# Minibinder design against a bacterial CENP-V/GFA domain protein

The target is a bacterial protein containing a CENP-V/GFA domain, and the sequence used here may be just one domain of it. The site lies across several of its strands and the neighboring loops and helices.

Target sequence: MSCEFSGRCLCGAVEYACVSEPLFQANCHCDDCRRSGGGVFASLVFVSESGLTVNSGELHCFSHETDRGNTASKYFCPTCGSQLFTRNSANPGRRGIRVGTITDASWFQPRANVYAGRRLPSTPIDDEIKAFDKMPD

Starting binder, 70 residues: QSEAEVDALLEQFKKENPAMFKEAEKDGLAKKFMKAFKKMARESKESPKAILDMGYAMMFHMLFFGKLPG

Backbone model:
Amino acid sequence: MSCEFSGRCLCGAVEYACVSEPLFQANCHCDDCRRSGGGVFASLVFVSESGLTVNSGELHCFSHETDRGNTASKYFCPTCGSQLFTRNSANPGRRGIRVGTITDASWFQPRANVYAGRRLPSTPIDDEIKAFDKMPD
Amino acid sequence: QSEAEVDALLEQFKKENPAMFKEAEKDGLAKKFMKAFKKMARESKESPKAILDMGYAMMFHMLFFGKLPG
């Protein structure tokens, strides 16, 4: 079966494919997303883990506890530093995929801006997209 | 919204978000979602588009936290 989309890290050592449709698409403005990615926000596509396959390469993982007592994990290529996936222990069966690693991401249309109250003042957002101060209620 | 409009909105939500709805069925949350969605839509004065967006946010919250928002 053909995959729905695929991606890779900057250096190409890590490659993945996802054979299921995205469950949710969002931009996240929280501090953790900005710090871990080095950008002004994170663009994320959330998928079921069962649809995601890492076809080559190895990932390293950085984990930390969130204020809510969950474990948040970031998966990155140890060769080039690209962050590809995120995981939260509150949601063990799903993964966030960093949109910047998707080979053809022209279909990406975020349906939400989460942690919008934490966005940098200089960061424009599309007013047509629903904004949440945190994760959706 | 009337009951007919509520039913139509739910069907439209399913058509627009088949992967999310299928995932909710796998987690055993679909019936709970449908009840909550219909209640919200019945009580809402918002446009159909806004109601569908609220449904999207509700489903996302359910799938990522295992429970309905408020």
């Amino acid at each position: 079966m053909s995959c729905e989309f695929s991606g890779r890290c900057l250096c190409g050592a890590v490659e993945y494919a996802c054979v299921s449709e995205p469950l949710f698409q969002a931009n996240c403005h929280c501090d953790d997303c900005r710090r871990s990615g080095g950008g002004v926000f994170a663009s994320l596509v959330f998928v079921s883990e069962s649809g995601l396959t890492v076809n080559s390469g190895e990932l390293h993982c950085f984990s930390h506890e969130t204020d809510r007592g969950n474990t948040a994990s970031k998966y990155f290529c140890p060769t080039c530093g690209s962050q590809l996936f995120t995981r939260n222990s509150a949601n063990p069966g799903r993964r966030g995929i960093r949109v910047g690693t998707i080979t053809d991401a022209s279909w990406f249309q975020p349906r939400a801006n989460v942690y919008a109250g934490r966005r940098l003042p200089s960061t424009p957002i599309d007013d047509e997209i629903k904004a949440f101060d945190k994760m959706p209620d | 919204q009337s009951e007919a409009e509520v039913d139509a909105l739910l069907e439209q939500f399913k058509k627009e978000n088949p992967a999310m709805f299928k995932e909710a069925e796998k987690d055993g949350l679909a019936k709970k979602f449908m009840k909550a969605f219909k209640k919200m839509a019945r009580e809402s004065k918002e446009s159909p588009k806004a109601i569908l967006d609220m449904g999207y946010a509700m489903m996302f919250h359910m799938l990522f936290f295992g429970k309905l928002p408020g």

The structures and the effects of each sequence change are all computed, not measured. Each round mutates the current lead and is compared with it. The first lead is the starting binder, which the model cannot place reliably on the target.

## Round 1: A57→I + G66→D + K67→D + L68→P

The A57→I + G66→D + K67→D + L68→P mutant looks like an improvement in the prediction. The binder now has a defined position. I57, in its fourth helix, rests against target F132 and P136. In the binder's tail loop, D66 forms a salt bridge with target R68 and a backbone hydrogen bond to target Y115. D67 hydrogen-bonds to target T66, N70 and N88, and P68 lies against target C30 and Y115.

The acids plausibly suit this polar, arginine-bearing patch, while isoleucine adds nonpolar contact, but no single mutation can take the credit. All four carry forward in the new lead.

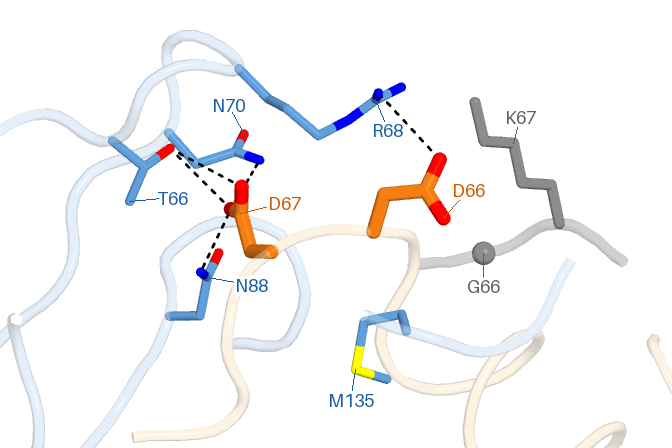
Binder K67→D and G66→D near target T66, R68, N70 and N88, with the old binder laid onto the new pose, old side chains in gray, new ones in orange and target residues in blue. Each close-up shows one of several predicted models, with close polar atoms joined by dashes; the text follows the consensus of the predictions, so the two can differ.

## Round 2: K26→Y + M59→R + F60→W + G70→W

Here's the takeaway for K26→Y + M59→R + F60→W + G70→W: predicted binding deteriorates sharply. No reliable pose remains. In the lead, binder F60 sits against target F24, F46 and M135, and G70 makes a backbone hydrogen bond to target K74, while K26 and M59 only graze the target. Tryptophan may crowd position 60 or 70, though the four effects cannot be separated.

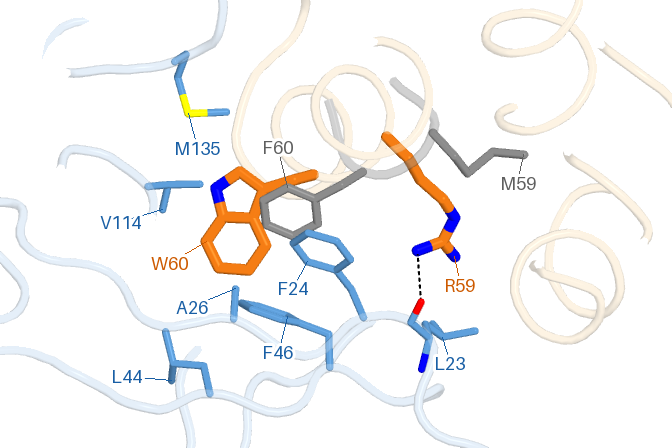
Binder F60→W and M59→R near target F24, F46 and M135.

## Round 3: M20→R + E23→P + K26→A + D66→H

The M20→R + E23→P + K26→A + D66→H variant probably binds much less strongly, according to the model. Its placement becomes uncertain. The mutations remove both acids that pair binder E23 with target R94 and binder D66 with target R68, along with the methionine that meets target L23 and F24. Proline may also distort the binder's second helix. Any of these could contribute.

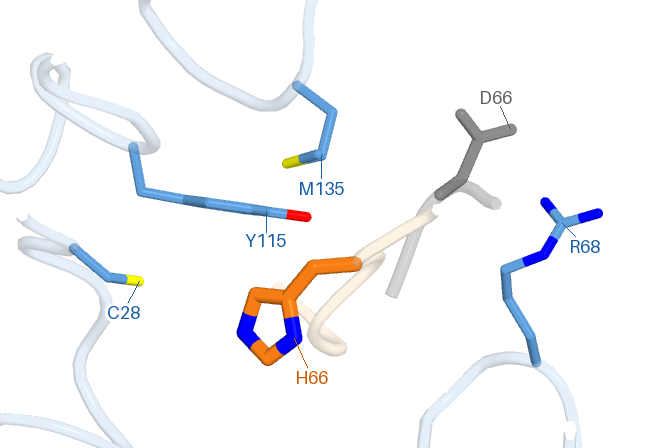
Binder D66→H near target R68, Y115 and M135, with the variant laid onto the earlier design's pose.

## Round 4: D66→G

For D66→G, the predicted call is little change in binding. Glycine loses the salt bridge to target R68 and only brushes that area, while binder F64 gains contact with target N91 and binder P69 with target L44. The salt bridge therefore seems dispensable, or these gains offset it. The lead keeps D66.

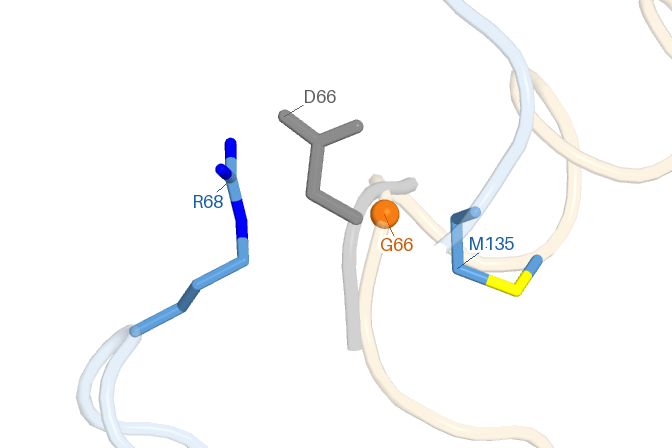
Binder D66→G beside target R68 and M135.

## Round 5: E23→G + D27→N + K49→Q + F64→W

The E23→G + D27→N + K49→Q + F64→W mutant looks like a step backward in the prediction. The model no longer settles on a pose. In the lead, binder E23 and D27 both form salt bridges with target R94, F64 lies against target F24, F46 and R94, and K49 has no lasting contact. Removing both charges around R94 is a plausible cause, as is placing a flexible glycine in a helix.

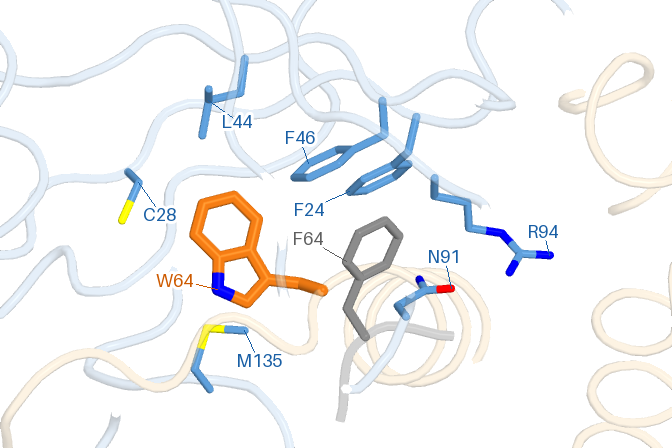
Binder F64→W near target F24, F46 and R94.

## Round 6: M20→W

The takeaway for M20→W is that predicted binding deteriorates. The methionine, in the binder's second helix, lies against target L23 and F24, and with tryptophan there the complex has no dependable arrangement. A rigid double ring may fit poorly where a slender, flexible chain fits well.

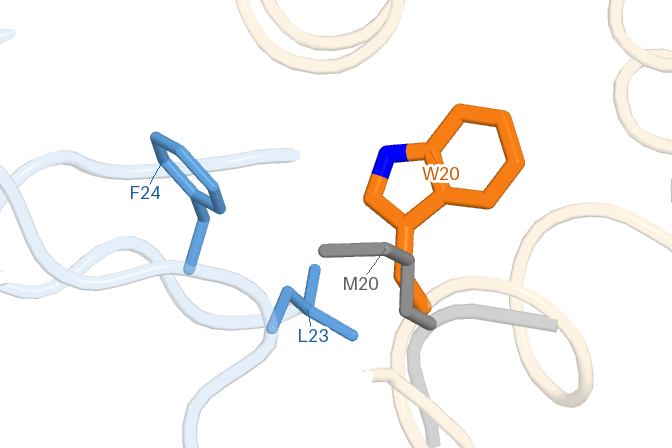
Binder M20→W beside target L23 and F24.

## Round 7: D27→E

The D27→E variant probably binds about as strongly, going by the model. The longer acid keeps the salt bridge to target R94, so either length appears to reach. Elsewhere, binder H61 gains a hydrogen bond to the backbone of target P136 and P69 meets target L44, while F65 leaves target A90. The lead keeps D27.

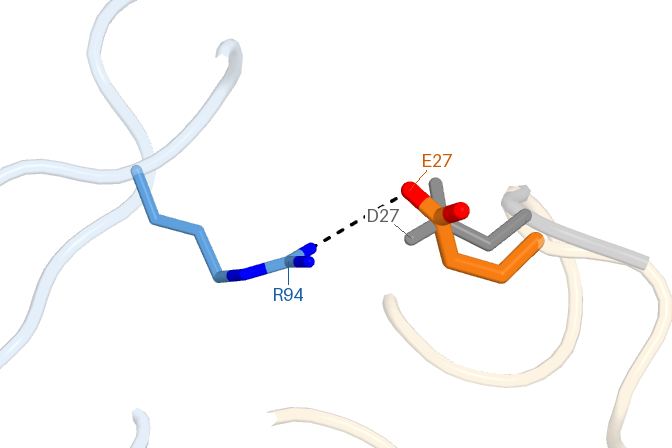
Binder D27→E beside target R94.

## Round 8: F64→W

For F64→W alone, the prediction is essentially unchanged binding. Tryptophan in this binder loop position keeps contact with target F46 and R94 and trades F24 for N88 and N91. Binder P69 gains target L44, and D66 loses its backbone bond to target Y115. There seems to be room for the larger ring, which points to the other mutations, or the combination, as the problem in round 5. The lead keeps F64.

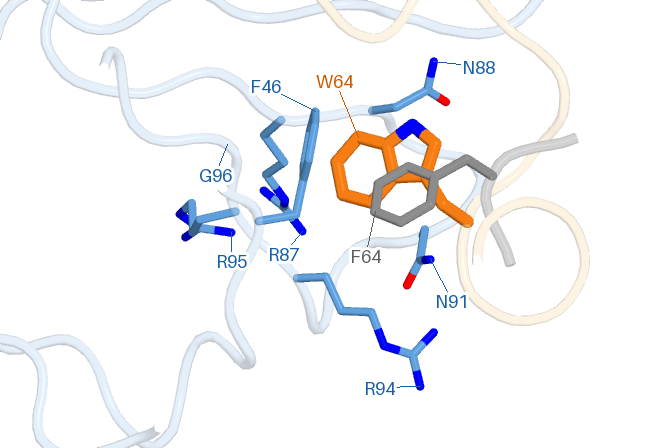
Binder F64→W among target F46, N88, N91 and R94.

## Round 9: M20→E

The M20→E mutant looks like a wash in the prediction. Glutamate still lies against target L23 and F24. Binder N17 gains a hydrogen bond to target R111, while D53 loses its salt bridge to that arginine. Set beside round 6, this suggests that shape matters more than hydrophobicity at position 20. The lead keeps M20.

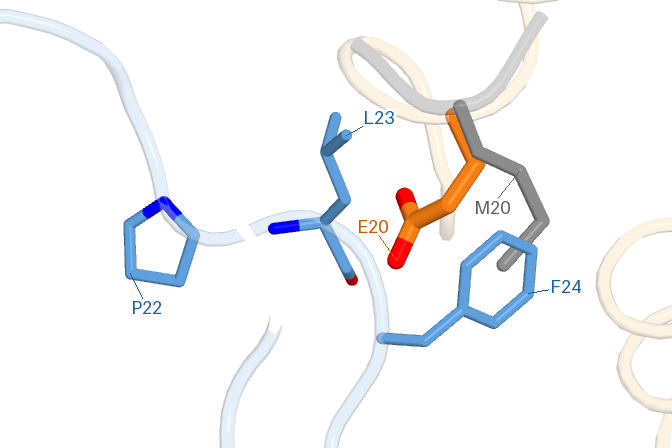
Binder M20→E near target P22, L23 and F24.

## Round 10: K26→S + D27→A + M54→I + F64→I

Here's the takeaway for K26→S + D27→A + M54→I + F64→I: predicted binding holds steady. Binder positions 26 and 54 lose contacts that were already faint, and alanine at 27 gives up the salt bridge to target R94. I64 meets target F24, F46 and R94 as phenylalanine does, and adds a backbone hydrogen bond to target N91. In this combination, neither an acid at 27 nor a ring at 64 appears necessary. The lead is unchanged.

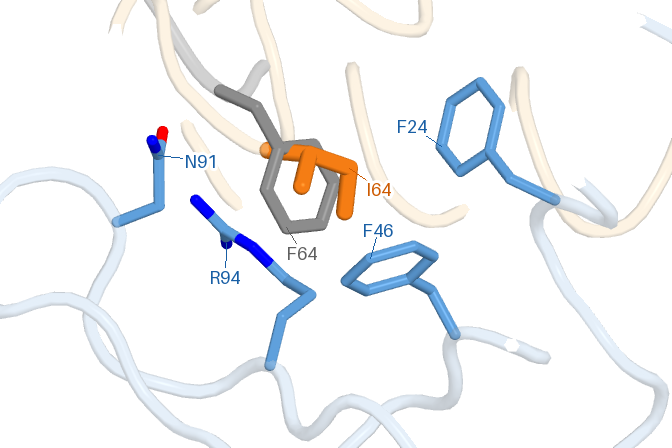
Binder F64→I among target F24, F46, N91 and R94.

## Round 11: Y56→S

The Y56→S variant probably binds more strongly, the model suggests. Tyrosine, in the binder's fourth helix, lies against target F24 and R111 and hydrogen-bonds to the backbone of target Q25. Serine replaces all this with a hydrogen bond to R111. Binder I57 now reaches target K130, and H61 bonds to the backbone of target P136, so removing the ring may let the helix settle better. S56 joins the lead.

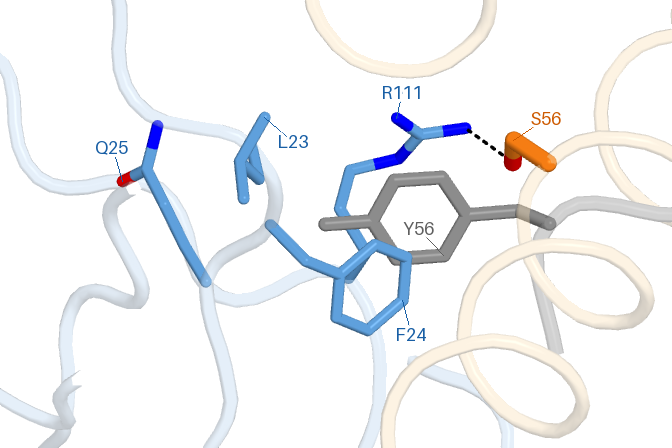
Binder Y56→S near target F24, Q25 and R111.

## Round 12: S2→D

For S2→D, the predicted call is no real effect on binding. Neither side chain makes lasting contact with the target from this loop at the binder's N-terminus, so the added charge has no evident partner. The lead keeps S2.

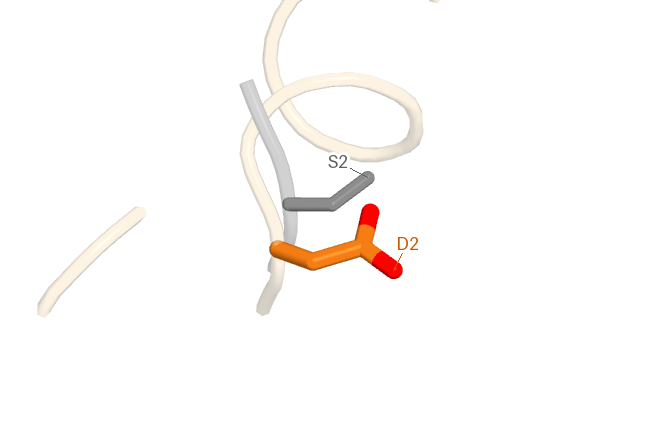
Binder S2→D, with no target residue close enough to be drawn.

## Round 13: E23→Y + D53→A + F65→Y + D66→E

The E23→Y + D53→A + F65→Y + D66→E mutant looks like a large step backward in the prediction. It has no reliable pose. In the lead, binder E23 pairs with target R94 and D66 with target R68, F65 covers target N88, A90 and N91, and D53 skims target R111 and K130. As in rounds 3 and 5, the pose disappears when E23 is replaced. That makes E23 a suspect, although none of these rounds changes it alone.

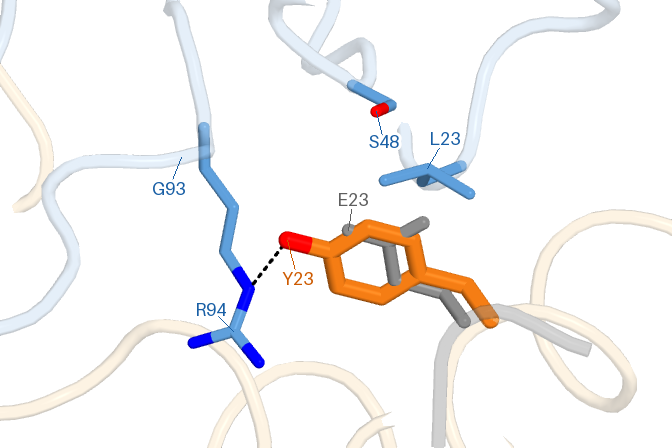
Binder E23→Y near target L23, S48 and R94.

## Round 14: F65→P

The takeaway for F65→P is that predicted binding improves. Proline gives up the phenylalanine's contacts with target N88 and A90 and only grazes N91. Binder F64 gains contact with target N91 and K26 hydrogen-bonds to target S48, while L63 loses a backbone bond to N91. These exchanges do not clearly explain the gain, but proline may stiffen the tail in a useful shape. P65 carries forward.

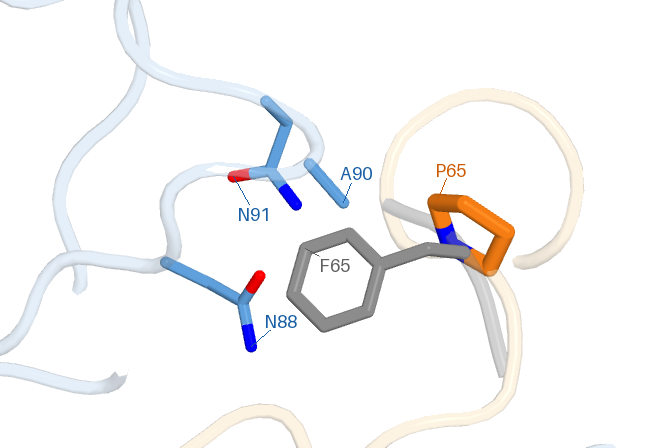
Binder F65→P near target N88, A90 and N91.

## Round 15: H61→A

By the model's estimate, the H61→A variant probably binds more strongly. Histidine touches target M135 and P136 and hydrogen-bonds to the P136 backbone, whereas alanine simply rests against P136. Binder F60 now reaches target A26, and D66 exchanges its backbone bond to target Y115 for a hydrogen bond to target N70. A small, helix-favoring residue may let the neighboring F60 seat more fully. A61 joins the lead.

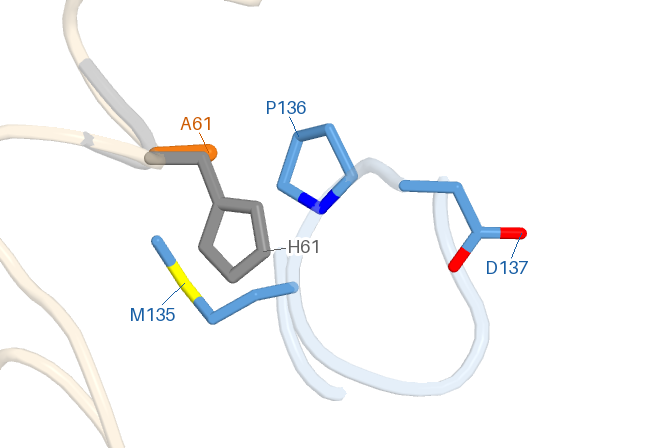
Binder H61→A beside target M135, P136 and D137.

## Round 16: F60→M

For F60→M, the predicted call is greatly reduced binding. Methionine keeps target F24 and M135 and adds P136, but loses A26 and F46. Binder I57, F64 and D66 also lose contacts, despite new ones at A61 and P65. A flexible chain apparently cannot replace a flat ring among the target's phenylalanines. The lead keeps F60.

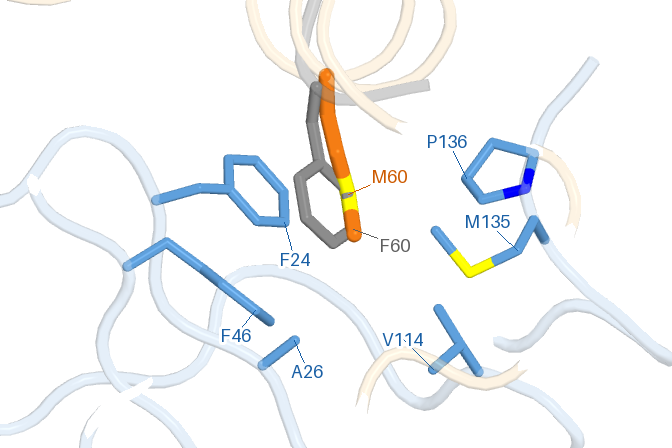
Binder F60→M among target F24, A26, F46, M135 and P136.

## Round 17: F60→V

The F60→V mutant looks like a major step backward in the prediction. Valine touches only target F24 and P136, losing A26, F46 and M135. Binder D53 and S56 also lose their bonds to target R111. Both valine and methionine are nonpolar and both miss A26 and F46, which suggests that this pocket needs phenylalanine's reach and shape. F60 stays.

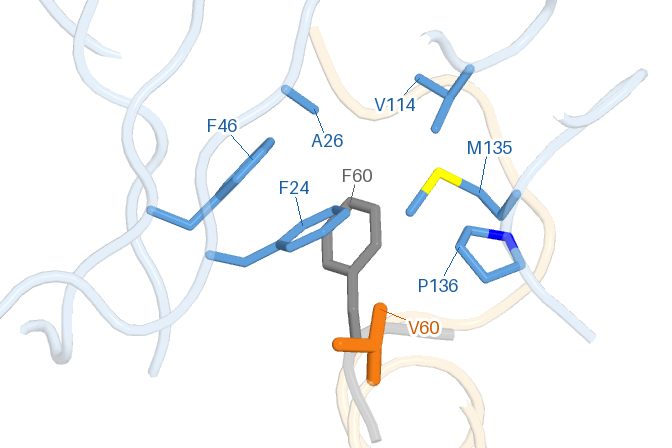
Binder F60→V among target F24, A26, F46, M135 and P136.

## Round 18: P68→F

Here's the takeaway for P68→F: predicted binding deteriorates sharply. Proline lies against target C30 and Y115. Phenylalanine leaves C30 but touches much more, spanning target C28, C33, L44, F46, V114, Y115 and M135. Meanwhile, binder F60 loses target A26, A61 loses target P136 and F64 loses target N91. The ring may rearrange the tail and unseat the adjoining helix, outweighing its extra contacts. The lead keeps P68.

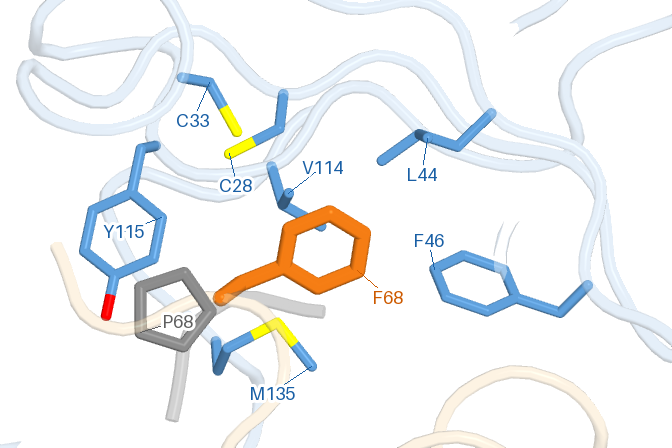
Binder P68→F among target C28, C33, L44, F46, V114, Y115 and M135.

## The resulting design

The best design overall comes from round 15 and carries Y56→S + A57→I + H61→A + F65→P + G66→D + K67→D + L68→P. Its interface is modelled with confidence, and its predicted binding is far better than the starting binder's.

Final binder: QSEAEVDALLEQFKKENPAMFKEAEKDGLAKKFMKAFKKMARESKESPKAILDMGSIMMFAMLFPDDPPG

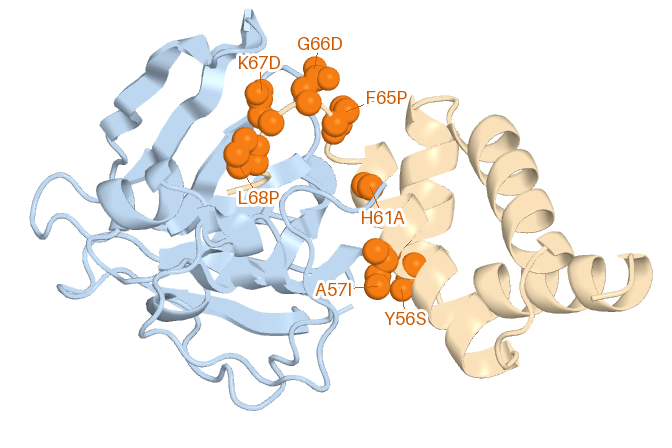
The final complex, with the target in pale blue, the binder in pale orange and side chains that differ from the start as orange spheres.

## What the target wants from a binder

The predictions favor a nonpolar core built around binder F60, which meets target F24, A26, F46 and M135. Binder I57 extends that core toward target F132 and P136. Small residues do better nearby: serine at 56, bonded to target R111, and alanine at 61. Position 64 accepts phenylalanine or tryptophan, and isoleucine in combination.

In the binder's tail, the predictions favor proline at 65 and proline over phenylalanine at 68, with P69 lying against target F46, V114, Y115 and M135. Binder D67 bonds to target T66, N70 and N88, though its contribution is not isolated. In the second helix, E23 facing target R94 seems worth keeping, on evidence from combined mutations only. The acids at 27 and 66 appear more negotiable.

The changes to avoid, by these predictions, are methionine or valine at 60, tryptophan at 20 and phenylalanine at 68. At binder positions 56, 61, 65 and 68, the smaller side chain fares better even though it touches less of the target.